The target was an OmpR/PhoB-type domain-containing protein from Flavobacteriia, possibly just one domain of it. Its binding site was a largely helical surface bordered by loops and a strand.

Target sequence: MPKKEFELLSLLSSKPDKVFKREKIMEKVWGEKVIVGDRTIDVHIRKLREKIGDKYFKTIKGVGYKFIIEE

The binder began as this nanobody, numbered sequentially along its chain: QVQLVESGGGLVQAGGSLRLSCAASGRTDSINFVGWFRQAQGKEREFVATIIWRVGIRYYTNSVKGRFTISRDDATNTVYLQMNSLKPEDTAIYYCAAALLDAVRDADSPKVYTYWGQGTQVTVSS

Co-folded model of the target and the binder:
Amino acid sequence: MPKKEFELLSLLSSKPDKVFKREKIMEKVWGEKVIVGDRTIDVHIRKLREKIGDKYFKTIKGVGYKFIIEE
Amino acid sequence: QVQLVESGGGLVQAGGSLRLSCAASGRTDSINFVGWFRQAQGKEREFVATIIWRVGIRYYTNSVKGRFTISRDDATNTVYLQMNSLKPEDTAIYYCAAALLDAVRDADSPKVYTYWGQGTQVTVSS
């Protein structure tokens, strides 16, 4: 797994059910001074869905993403 | 507080295997990931592998990929490092370390790990 995919998963899974805003995700995973487009996060989420399962990641439209622990 | 205790080190011939254990106790609900680092004499501590505590997803340095496997036993709060096809260059003190929930980036940097075990010696003879 690429390092940035691992780090994105590390962030989202650290607080299940918390909605992380796109700007917070960029800051925490890529850093304060990195300028990346919104598509960068979406591509990494798509890769994570392919690798560990779609059910763990919910898109909060216009806001960001959260990690879901299934019961 | 999180306490980490390593075990399983020893002397082994090249090509052999060892399994290291890292038993975690205390506030284990505060852990984001647990990793293994190693330090050969005269060198800096280097990253080996890490695992996300909650989901069991693993990340490895290139030099051990395919030979080493990190895993976690949920029932015992123990992280393992299975080391196969050992080489003399794997000789080092191996450290288990825990990073807390606010640690997200740089899982391969010792700076983001808050709690450390005392280390276990692995010696691989030729």
């Amino acid at each position: 797994m690429p390092k940035k995919e691992f780090e994105l998963l590390s962030l989202l899974s650290s607080k299940p059910d918390k909605v992380f805003k796109r700007e917070k995700i960029m800051e925490k995973v890529w850093g304060e001074k990195v300028i990346v487009g919104d598509r960068t996060i979406d591509v990494h989420i798509r890769k994570l869905r392919e690798k560990i399962g779609d059910k763990y990641f919910k898109t909060i439209k216009g806001v960001g993403y959260k990690f879901i622990i299934e019961e | 507080q999180v306490q980490l205790v390593e075990s399983g080190g020893g002397l082994v011939q090249a090509g052999g295997s060892l399994r290291l254990s890292c038993a975690a106790s205390g506030r284990t609900d505060s852990i984001n990931f647990v990793g293994w680092f190693r330090q050969a004499q005269g060198k800096e501590r280097e990253f080996v592998a890490t695992i996300i505590w909650r989901v069991g997803i693993r990340y490895y340095t290139n030099s051990v990929k395919g030979r080493f496997t990190i895993s976690r036993d949920d029932a015992t709060n123990t992280v393992y490092l299975q080391m196969n096809s050992l080489k003399p260059e794997d000789t080092a003190i191996y450290y288990c370390a825990a990073a807390l929930l606010d640690a997200v980036r740089d899982a391969d940097s010792p700076k983001v790990y808050t709690y450390w075990g005392q280390g276990t010696q692995v010696t691989v003879s030729s």

All structures and outcomes here were computed, not measured. Each candidate carried swaps in the binder and was compared with the template, the best design up to that point.

The first candidate combined N32→S, Y59→N and V104→A. N32 had hydrogen-bonded to target S10, Y59 had rested against target K3 and F6, and V104 had touched target L11. The swaps were predicted to make the nanobody bind far worse. No reliable pose emerged, perhaps because three contacting side chains shrank at once.

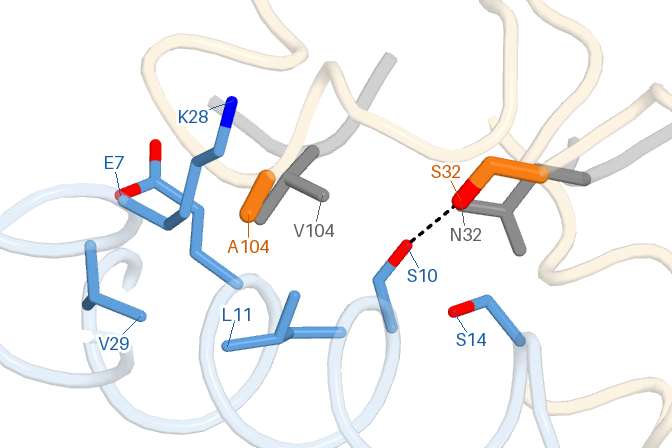
V104→A and N32→S near target S10 and L11, with old side chains gray, new ones orange and target residues blue. In every panel, a dashed line is a polar contact in that particular model; the description keeps to bonds found in a majority of the models.

Next came L100→G, at a CDR3 position with no lasting target contact. The modelled interaction gained strength, and this became the template. G100 made no contact either, but binder F33 now packed against target F6 and S10, and binder I57 reached F6, while binder A107 drew away from it. Removing the leucine may have let the loops settle differently.

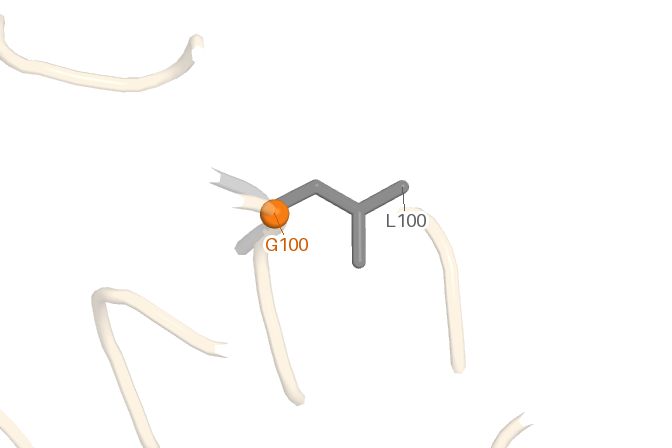
L100→G, with no target residue close enough to draw.

D29→S, F33→R and A107→S followed. D29 had made no steady contact, F33 had covered target F6 and S10, and A107 had grazed F6. Together they left predicted binding about the same, and the template stayed. R33 kept only F6, while S107 packed against F6 and hydrogen-bonded to target E7. Gains and losses may have cancelled.

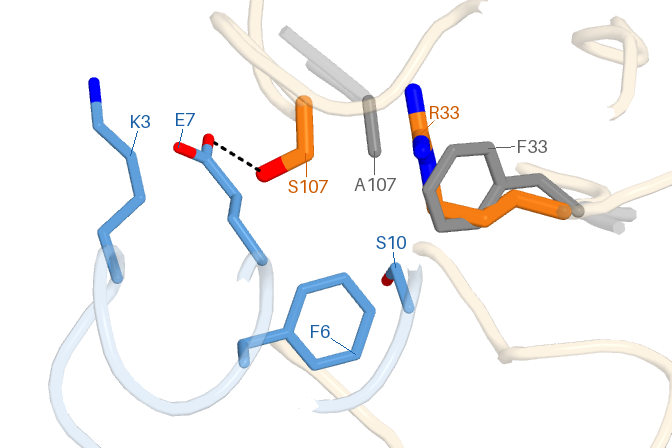
A107→S and F33→R beside target F6, E7 and S10.

The fourth candidate changed CDR2 with R54→N, R58→F and Y59→M. R54 had bonded to the backbone of target S13 and lain against S13 and P16, R58 had brushed target F6, and Y59 had contacted K3 and F6. Computed binding was much worse. N54 kept the hydrogen bond but lost the packing, M59 lost K3, and F58 still only brushed F6. Reduced surface coverage was a plausible cause, though no swap was isolated.

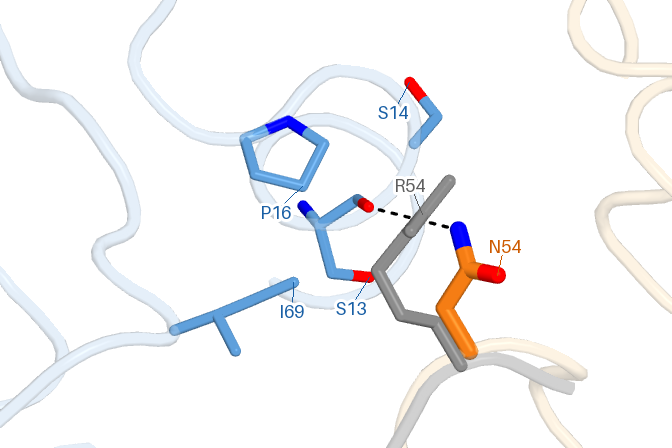
R54→N near target S13, P16 and I69.

A107→S was then tried alone, replacing the alanine that grazed target F6. The predicted interaction lost strength against the template. This time the serine only skimmed target F6 and E7, without hydrogen bonds, and binder R105 lost its packing on E7. A hydroxyl that approaches an interface without finding a partner can cost more than it returns.

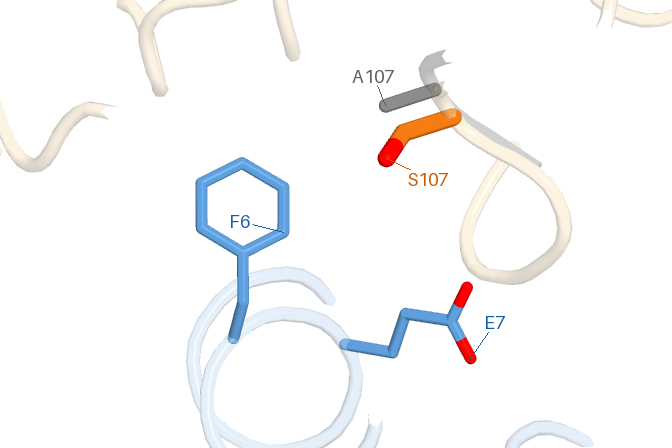
A107→S beside target F6 and E7.

Another candidate carried V55→Q, L101→T and V104→A. V55 had packed against target L9 and F67, and L101 against target S14. V104 had touched target L11 and K28 and bonded to S10 through the backbone. The result was far weaker modelled binding, with no dependable pose. All three swaps removed hydrophobic surface, a likely shared cause.

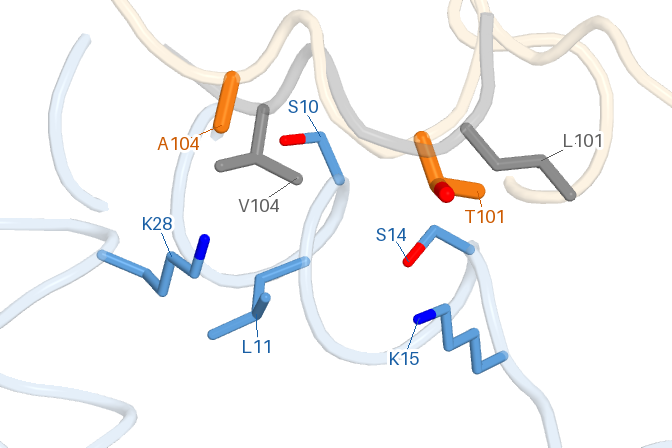
V104→A and L101→T laid onto the template's pose, near target L11, S14 and K28.

In CDR1, T28→I was paired with F33→A. T28 had no regular partner, whereas F33 lay on target F6 and S10. The pair was predicted to make binding much worse, and the complex could not be placed with confidence. Loss of the ring over F6 was the more obvious suspect, although T28→I could have contributed.

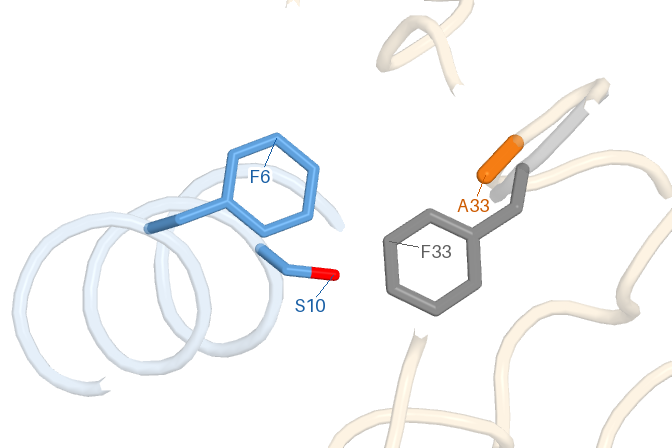
F33→A near target F6 and S10.

Y59→V, D102→Q and R105→I came next. Y59 had covered target K3 and F6, and D102 had brushed target K15. R105 had packed along target E7, K28 and V29, bonded to the K28 backbone and formed a salt bridge with E32, though it sat near the like charge of K4. The computed interaction lost a great deal of strength, leaving no trustworthy pose. Isoleucine lacks arginine's reach and polar tip, which may have been part of the cause.

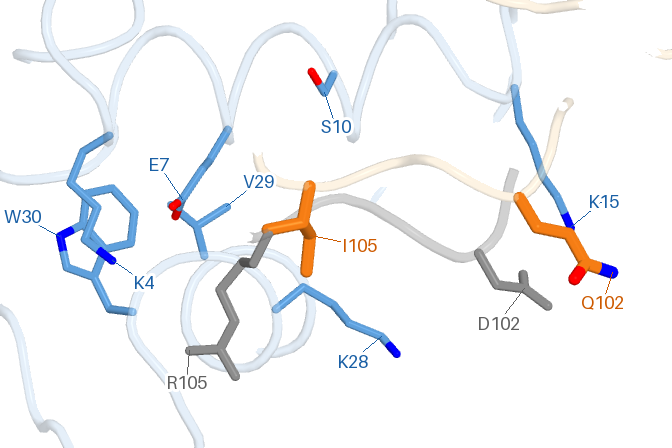
R105→I and D102→Q near target E7, K15, K28 and V29.

The ninth candidate joined R58→P, A107→S and T114→S. R58 and A107 had only skimmed target F6, and T114 had no steady contact. These swaps produced tighter predicted binding, and all were carried into the new template. S107 packed on F6 and hydrogen-bonded to target E7 through both backbone and side chain. Binder V104 gained target E7 and V29 but lost its bond to S10, and binder R105 moved away from target K4. Since A107→S alone had hurt, the gain probably depended on its companions, though neither P58 nor S114 made a substantial contact.

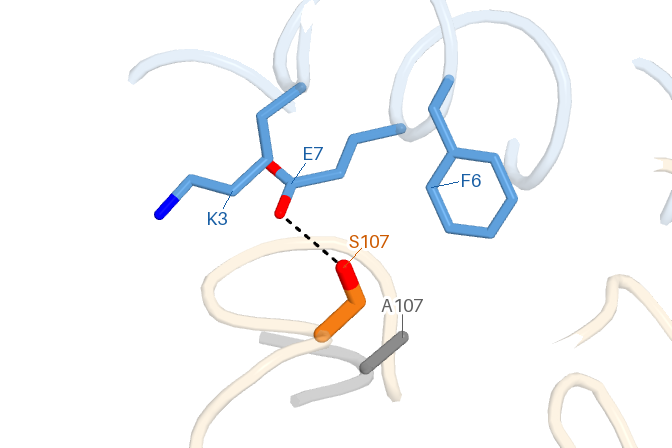
A107→S beside target K3, F6 and E7.

F33→R was then tested alone, replacing the ring on target F6 and S10. The nanobody was predicted to bind about as before, so the swap was not kept. R33 lost S10 but still lay on F6, suggesting that arginine's long side chain could stand in for a ring there.

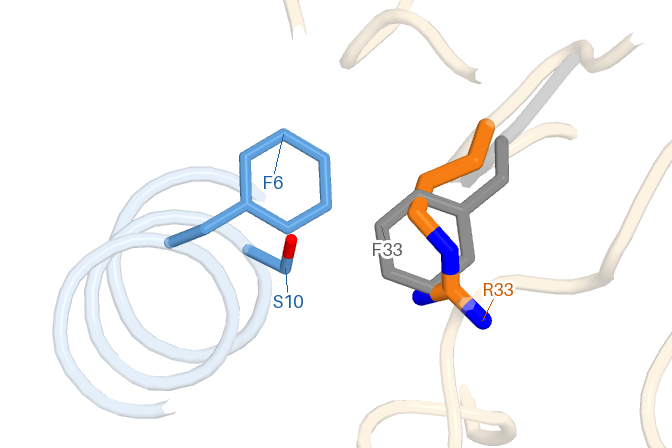
F33→R beside target F6 and S10.

D29→S also had its own test, at a position with no persistent target contact. The modelled interaction kept roughly the template's strength, and D29 stayed. The serine found no partner either, so this charge apparently mattered little.

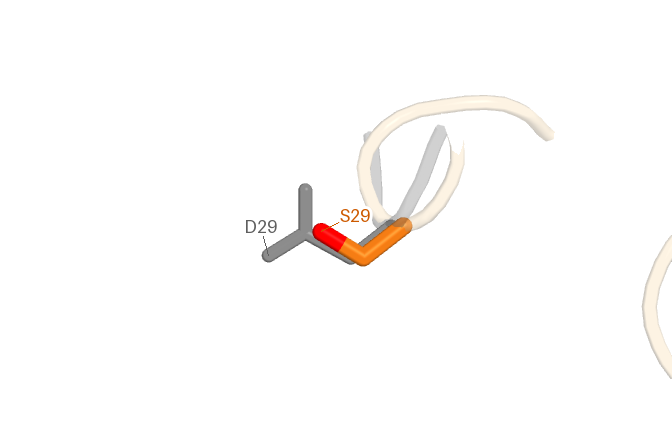
D29→S, with no target residue near enough to show.

The following candidate paired I52→S with R105→Y. Binder I52 had packed against target F6, L9 and S10. R105 had stretched along target K28 to G31 and bonded to the backbone of E27. Predicted binding became far weaker. S52 scarcely reached F6 and S10 and lost L9, while Y105 kept the packing but not the hydrogen bond. A gap over the hydrophobic patch, the missing bond, or both could have been responsible.

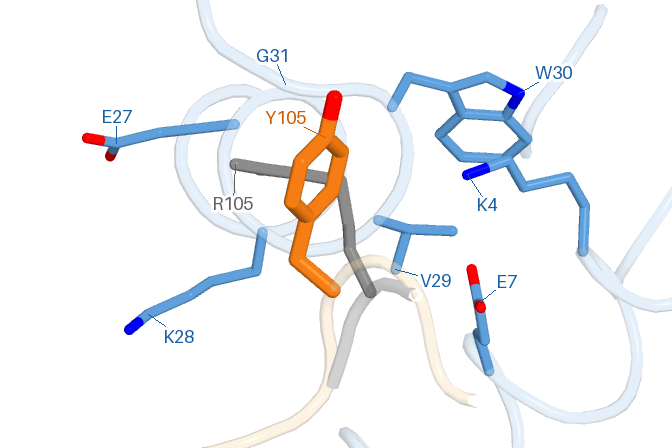
R105→Y near target E27, K28, V29 and W30.

F33→Y then came with V112→A. F33 had rested on target F6 and S10, and V112 had no stable contact. The pair was predicted to make the nanobody bind better, and it became the template. Y33 preserved the ring's packing and added a hydrogen bond to S10, while A112 remained out of contact. The new hydroxyl was the likeliest explanation, although it was never tested alone.

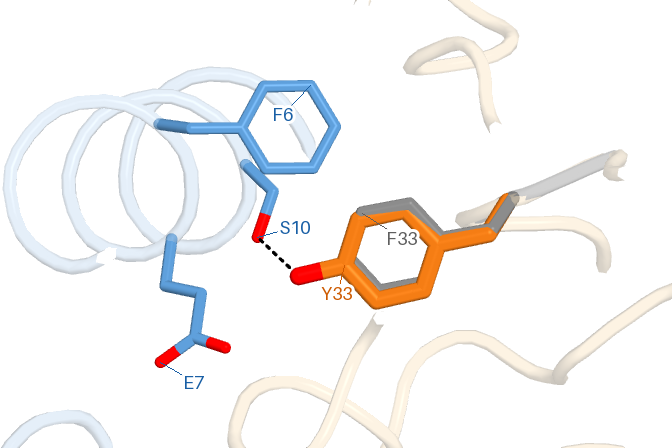
F33→Y beside target F6, E7 and S10.

Y59→L replaced the tyrosine lying against target K3 and F6. The computed interaction held about the same strength, and the template was unchanged. Leucine retained both contacts, so an aromatic ring seemed unnecessary here.

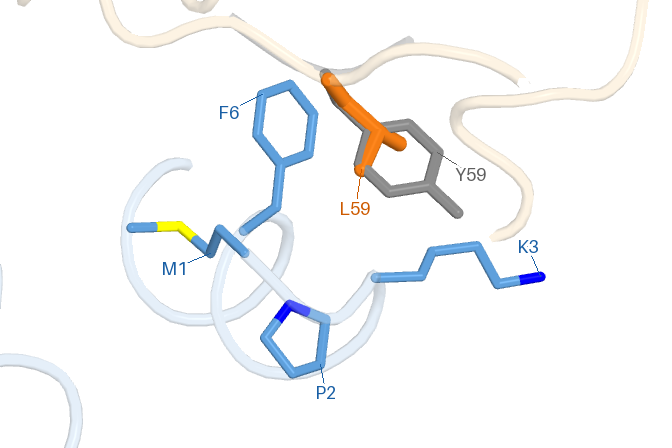
Y59→L near target K3 and F6.

Y59→M probed the same contacts with target K3 and F6. It left predicted binding essentially unaltered and was not adopted. Methionine also reached both residues, suggesting that a sizeable nonpolar side chain sufficed. In hindsight, this pointed toward R54→N or R58→F in the fourth candidate's decline, though the template had since changed.

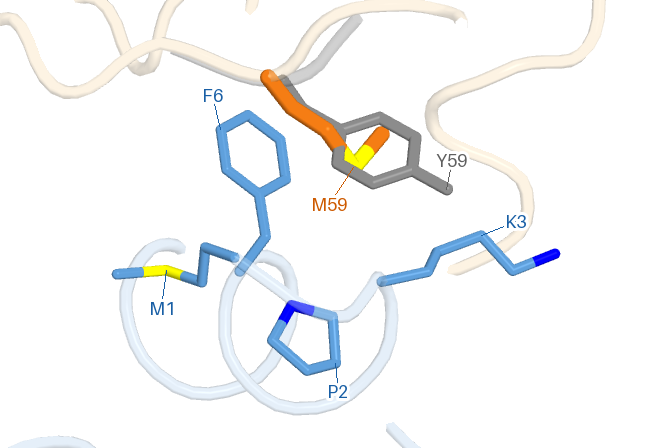
Y59→M near target K3 and F6.

Y33→R, I57→G and S107→V were tried together. Y33 and S107 had flanked target F6 and bonded to S10 and E7 respectively, and I57 had packed against the target's M1, L9 and I52. The swaps were predicted to make binding far worse, and no convincing pose was found. Glycine removed a hydrophobic side chain and valine removed a hydroxyl, so several supports probably went at once.

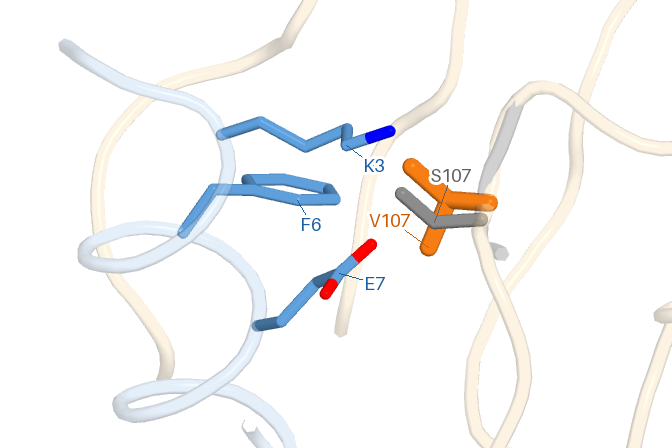
S107→V laid onto the template's pose, near target K3, F6 and E7.

Y33→R was also paired with S107→G, again replacing the residues bonded to target S10 and E7. The modelled interaction lost strength against the template. R33 still touched F6 and bonded to S10, but G107 hardly reached E7 and lost its hydrogen bonds, while binder D106 sat near E7's like charge. Arginine had been tolerated in place of F33, making the lost serine a reasonable suspect, though giving up tyrosine may also have cost something.

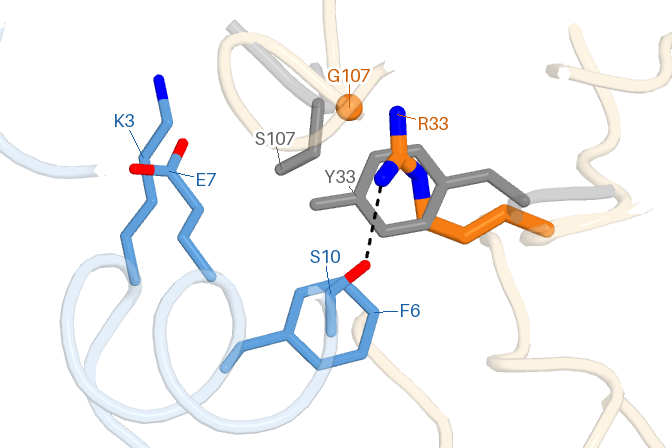
Y33→R and S107→G near target F6, E7 and S10.

The best design overall carried F33→Y, R58→P, L100→G, A107→S, V112→A and T114→S. It was predicted to bind far better than the starting nanobody, with a confidently modelled interface.

Final sequence: QVQLVESGGGLVQAGGSLRLSCAASGRTDSINYVGWFRQAQGKEREFVATIIWRVGIPYYTNSVKGRFTISRDDATNTVYLQMNSLKPEDTAIYYCAAAGLDAVRDSDSPKAYSYWGQGTQVTVSS

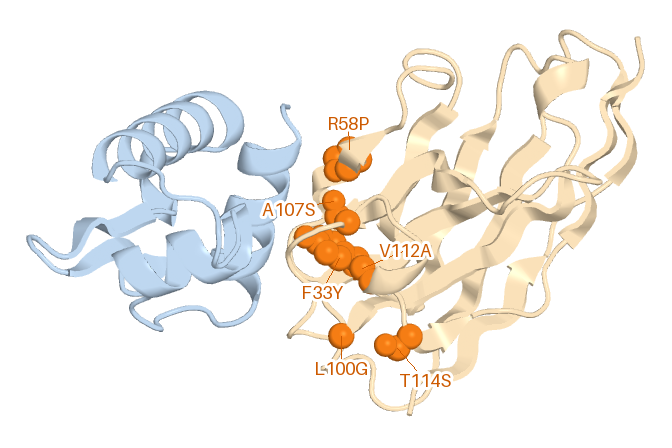
The final complex, with the target pale blue, the binder pale orange and the changed side chains as orange spheres.

For this target, the predictions favored close packing around its F6 and L9, edged with hydrogen bonds. On the binder, that meant a large side chain at 33, preferably a tyrosine reaching target S10, and hydrophobic residues at 52, 55 and 57. Position 59 accepted tyrosine, leucine or methionine, and R54 spanned target S13 and P16. In CDR3, the favored arrangement placed V104 against target L11 and V29, R105 along target K28 to G31, and D108 in a salt bridge with target K3. Glycine at 100 helped without touching the target, and serine at 107 was favored only in a setting where it could bond to target E7. The changes to avoid were unpartnered polar groups and the shrinking of several packed side chains at once, although those combined swaps left each position's individual importance uncertain.